# Tuning a minibinder against a Thiotrichales signal transduction protein

The target was a signal transduction protein from Thiotrichales, possibly a single domain of it.

Target sequence: MQKSLHVKNYLNPKFVTLKPDQYIKDVIFVFNKQNIFGAPVMDNLGNLVGVLSGSDCIQAAIEGNFDQNSHLTVSDLMTRDVKTVDSNYSILFIAKEFMNSPYRFFPVMDDNRVIGIINRSDILRAISDAGSPLK

Starting binder: MSEEELFEAIRAMLGYFLRRSPSPEEAADRFERFVAENEAAIRAGEPVSVDGEVFPALESAEDFDRFLELAPELLKLVRRPN

All structures and mutation effects described here were inferred from a predictive model, not measured.

## The binder's strand and loop

The first step was E53Y+P56F, and the predicted bond with the target was far weaker than in the reference (the best design so far, here the starting binder). E53, on a binder strand, had no consistent target contact, while P56, in a loop, only grazed the target's K135. With both made aromatic, the model could not place the binder reliably. Such sparse contacts do not explain the loss. Neither mutation was kept.

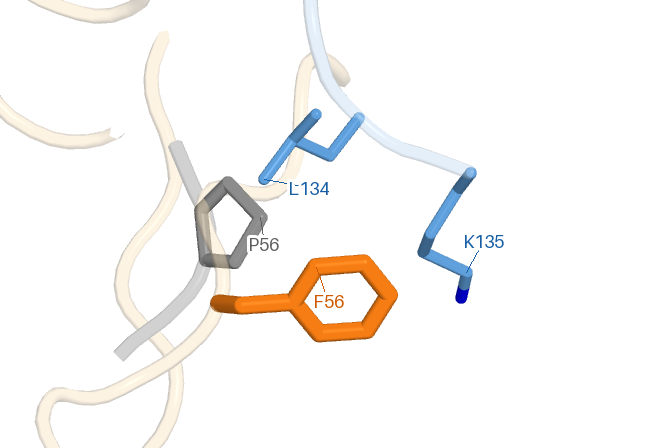
P56F beside target L134 and K135, with the old side chain in gray, the new one in orange and target residues in blue. These views use one predicted model apiece and draw its polar contacts as dashes; the text follows the consensus of the predictions, so the two can differ.

## Helix 1 and its partners

With R11K in place, the binder was predicted to underperform the reference by a wide margin. R11, on binder helix 1, had rested against target L5 and I127, and lysine left no convincing pose. Since lysine preserves the positive charge, arginine's reach or its flat, hydrogen-bonding tip probably mattered. Arginine stayed.

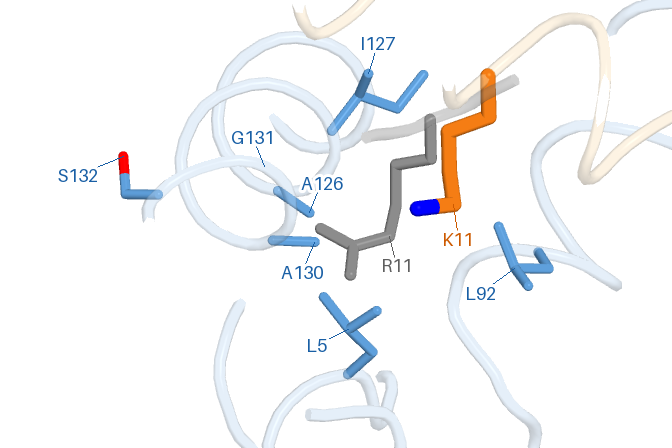
R11K among target L5, A126, I127 and G131.

The computed affinity of the E4L+R11M variant came out behind the reference. The binder's E4 had only brushed target L92. Methionine could in principle mimic R11's packing on L5 and I127, though not its polar tip, but the binding mode became uncertain. The effects of the two mutations could not be separated, and both were dropped.

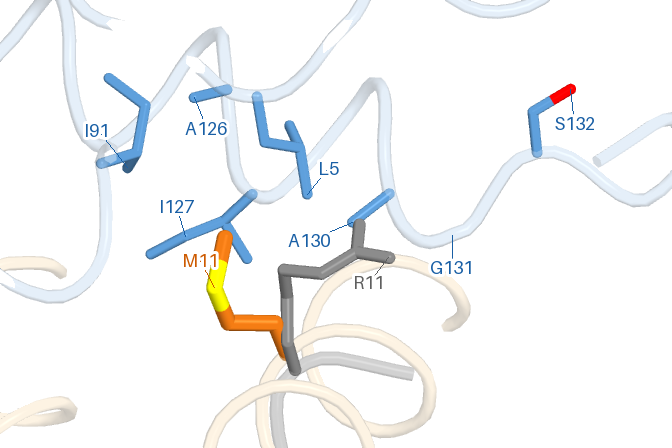
R11M with target L5, I91, A126 and I127.

Modelled binding deteriorated sharply after F7H. The binder's F7 had lain against target L92, whereas the histidine variant had no dependable placement. A smaller, more polar ring was probably a poor partner for leucine, and F7 remained.

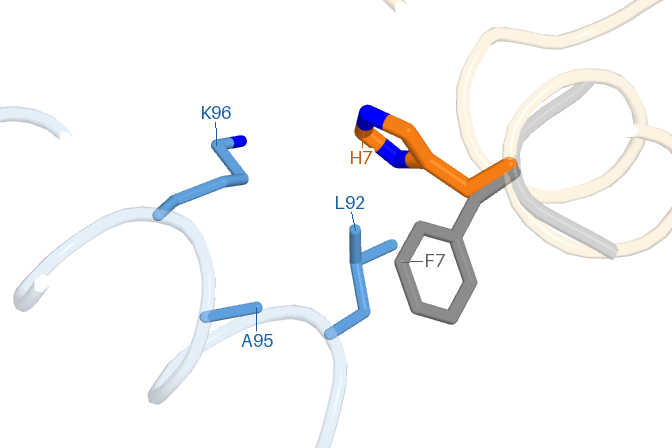
F7H, laid onto the earlier design's pose, near target L92, A95 and K96.

The model suggested that L18F greatly hindered recognition of the target. Further along helix 1, L18 had sat against target I127 and S128, but phenylalanine gave no clear complex and was discarded. Both side chains are hydrophobic, so the rigid ring's shape may have been the problem.

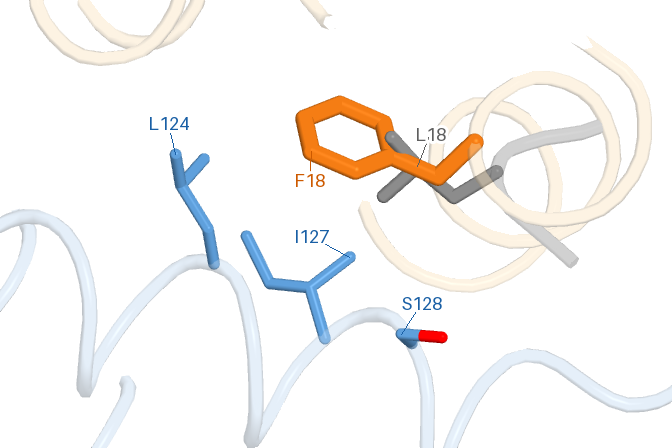
L18F facing target L124, I127 and S128.

In the A12D variant, the predicted bond was much weaker than in the reference. The binder's A12 had no lasting target contact, and aspartate left the pose unresolved, so the contacts offer no explanation. Aspartate does tend to destabilize helices, which is one possible cause. Alanine was retained.

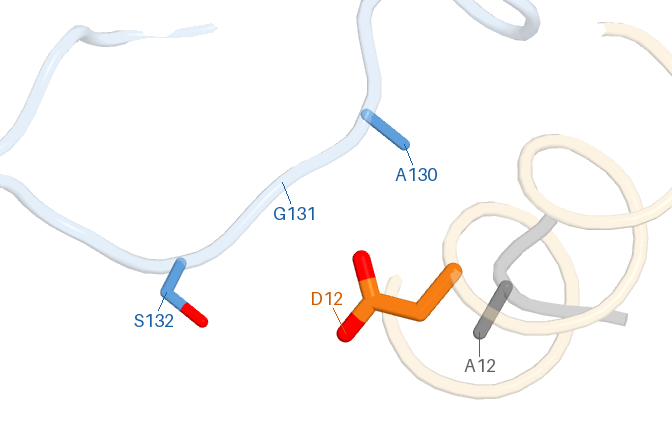
A12D near target A130, G131 and S132.

With E3Q in place, the binder was expected to underperform the reference. E3, at the start of helix 1, had formed a salt bridge with target K96, while the neutral glutamine leaned on target L92 instead. That packing apparently did not repay the lost charge pair, and E3 stayed.

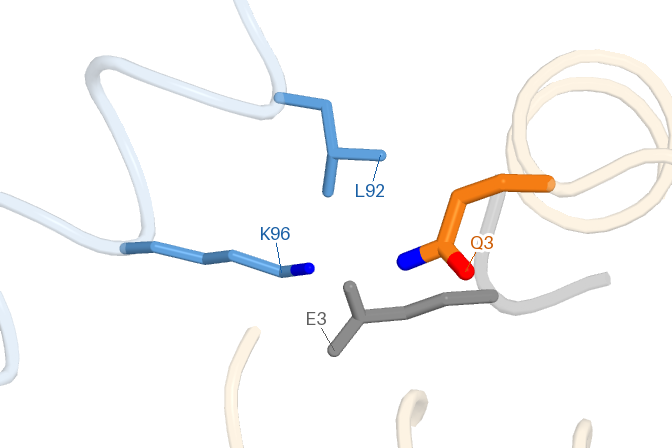
E3Q beside target L92 and K96.

The predicted affinity of R11D came out far behind the reference. The binder's arginine had reached target L5 and I127, and with aspartate no trustworthy pose emerged. This short, negative residue was rejected too, adding to the evidence that the site depended on something particular to arginine.

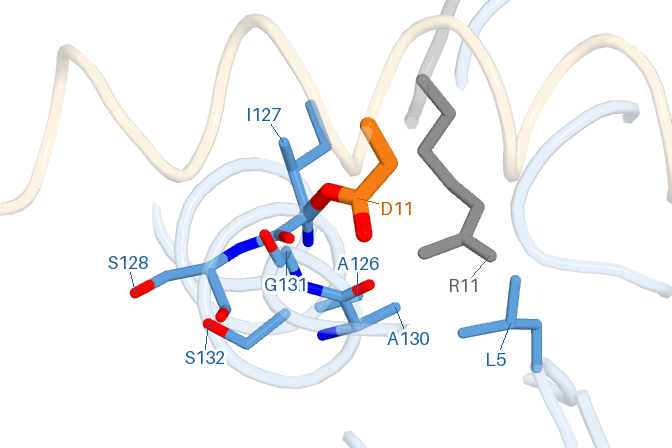
R11D with target L5, A126, I127 and S128.

## The loops and the patch around target L124 and S128

Computed binding deteriorated after P56F+R80Q. Both binder residues sat in loops, with P56 skimming target K135 and R80 just reaching target R120. The variant could not be placed with confidence, which those marginal contacts do not explain. P56F had also appeared in the first step, but it was not tested alone and could not be assigned the blame. The pair was set aside.

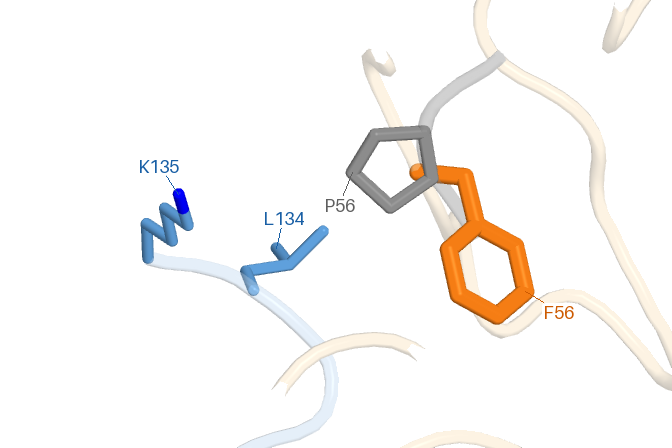
P56F next to target L134 and K135.

The model indicated that R19S severely hindered recognition. R19, on binder helix 1, had pressed against target S128 and hydrogen-bonded to its backbone. Serine gave no settled pose, plausibly because it is too short to span that gap, and was not adopted.

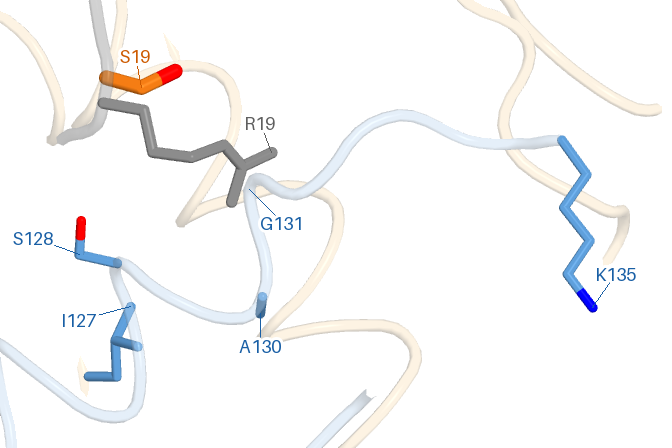
R19S near target I127, S128 and A130.

In the V78Y variant, the modelled bond was far weaker than in the reference. V78, on binder helix 3, had made a compact hydrophobic contact with target L124. Tyrosine left the binder's position in doubt, perhaps through its bulk or its hydroxyl group, and valine stayed.

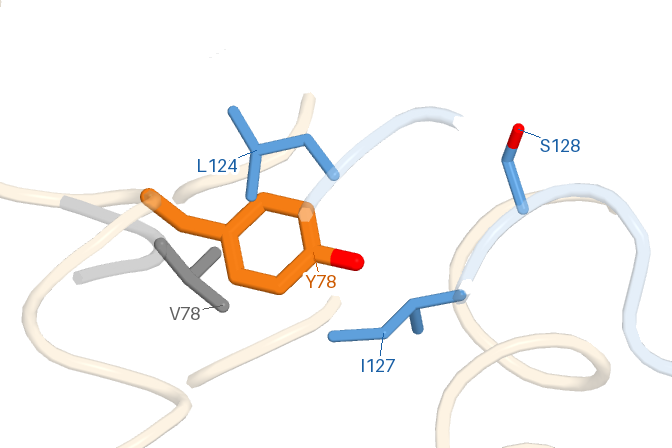
V78Y with target L124, I127 and S128.

With V78W in place, the binder was predicted to fall well short of the reference. Replacing the valine beside target L124 again yielded no reliable complex, and the mutation was dropped. Tryptophan is large but lacks tyrosine's hydroxyl, making crowding the simpler reading of both results.

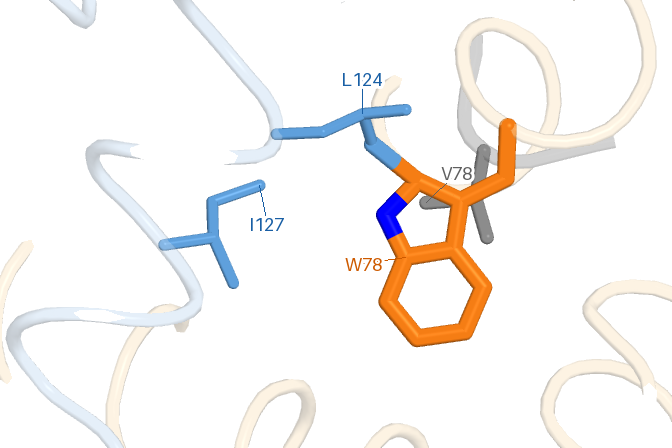
V78W beside target L124 and I127.

The computed affinity of L18Y trailed the reference badly. The binder leucine's contact with target I127 and S128 gave way to an uncertain pose, as it had with phenylalanine. This site also seemed ill-suited to aromatic rings, and the reference stood.

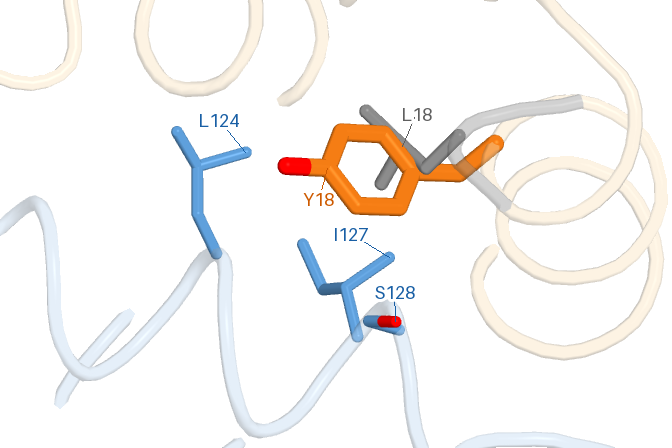
L18Y facing target L124, I127 and S128.

Predicted binding deteriorated steeply after E8K+L18R. The binder's E8 had lightly touched target L5, while L18 had met target I127 and S128. No credible pose was found for the variant. Putting a charge against isoleucine could be costly, but the charge reversal at position 8 may also have contributed. Neither mutation was carried forward.

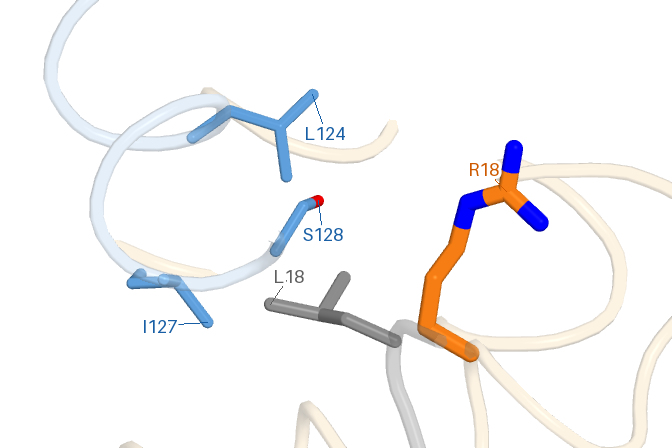
L18R near target L124, I127 and S128.

The model suggested that L18M enhanced recognition of the target. The binder's M18 kept leucine's contacts with target I127 and S128 and also reached L124. Methionine is uncharged, unbranched and flexible, so it could probably extend along a surface that did not accommodate the rings of phenylalanine or tyrosine. This variant became the reference.

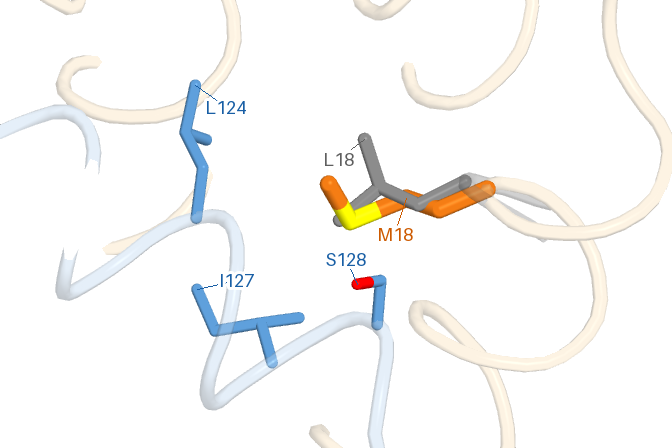
L18M with target L124, I127 and S128.

## Helix 3 and the target's A95 to M99 stretch

In the E73M variant, the predicted bond was stronger than in the reference carrying L18M. The binder's E73 had lain against target M99, and methionine held that contact while adding A95 and K96. A nonpolar chain likely suited the surface formed by alanine, methionine and the hydrocarbon part of lysine.

Contacts shifted elsewhere too. The binder's E4 gained a hydrogen bond to target S90 and packing against L92, and binder F7 reached target I91, while binder L77 lost touch with target R120. Some of the benefit may therefore have come from a wider resettling of the interface. E73M joined L18M in the reference.

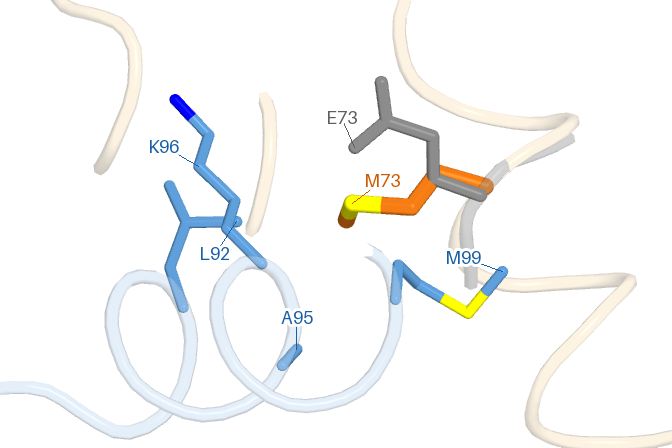
E73M among target L92, A95, K96 and M99.

## The rim near target L5 and P133

With E8V+R80N in place, the binder was predicted to outperform that reference. On helix 1, E8 had by now settled against target L5, and valine contacted target P133 instead. In the binder's tail, N80 only grazed target R120, as R80 had, while binder N82 lost a backbone hydrogen bond to R120. The nonpolar pairing of valine and proline is a plausible source of the gain, but neither mutation was tested alone. Both were kept.

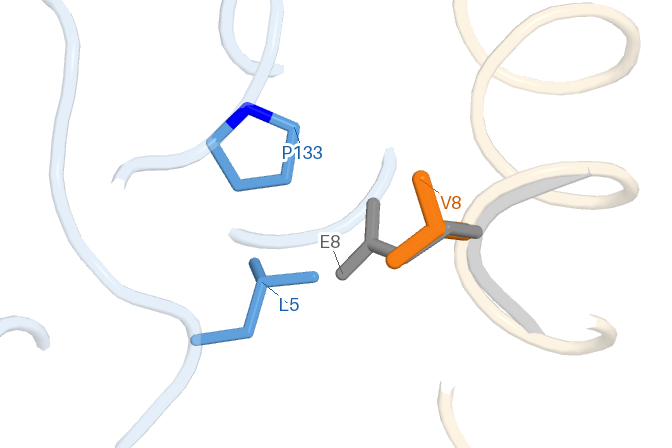
E8V beside target L5 and P133.

## The whole interface

The best design combined E8V+L18M+E73M+R80N. It was predicted to bind far better than the starting binder, and its interface was modelled with confidence.

Final binder: MSEEELFVAIRAMLGYFMRRSPSPEEAADRFERFVAENEAAIRAGEPVSVDGEVFPALESAEDFDRFLELAPMLLKLVRNPN

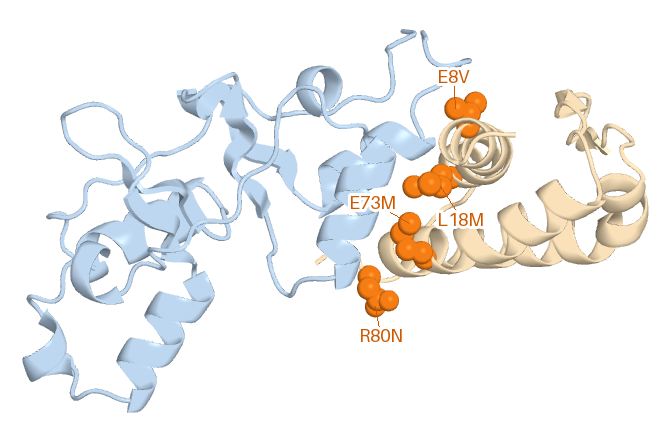
The final complex, with the target in pale blue, the binder in pale orange and side chains that differ from the start as orange spheres.

The predictions favored a hydrophobic face built from binder helices 1 and 3. F7 lay among target L5, I91, L92 and I127, while binder L14, M18 and P81 covered the patch around target L124 and I127. Binder L70, M73, K76 and L77 lined the target helix bearing L92, A95 and M99. Flexible methionine was the preferred residue among those tried at positions 18 and 73. Valine at 8 and asparagine at 80 were supported only as a pair.

Around that face, the model favored specific polar partners: glutamate at binder position 3 for the salt bridge to target K96, and arginine at 11 and 19. In the final complex, R11 hydrogen-bonded to the target backbone at A126, D129 and G131, and R19 did so at S128 and D129. The network around R11 may explain why even lysine could not replace it.

The predictions argued against aromatic rings at binder positions 18 and 78, histidine at 7, aspartate at 12, neutralizing E3, and trading either arginine for a shorter side chain. Overall, they favored keeping those polar anchors and extending the hydrophobic contact with flexible side chains.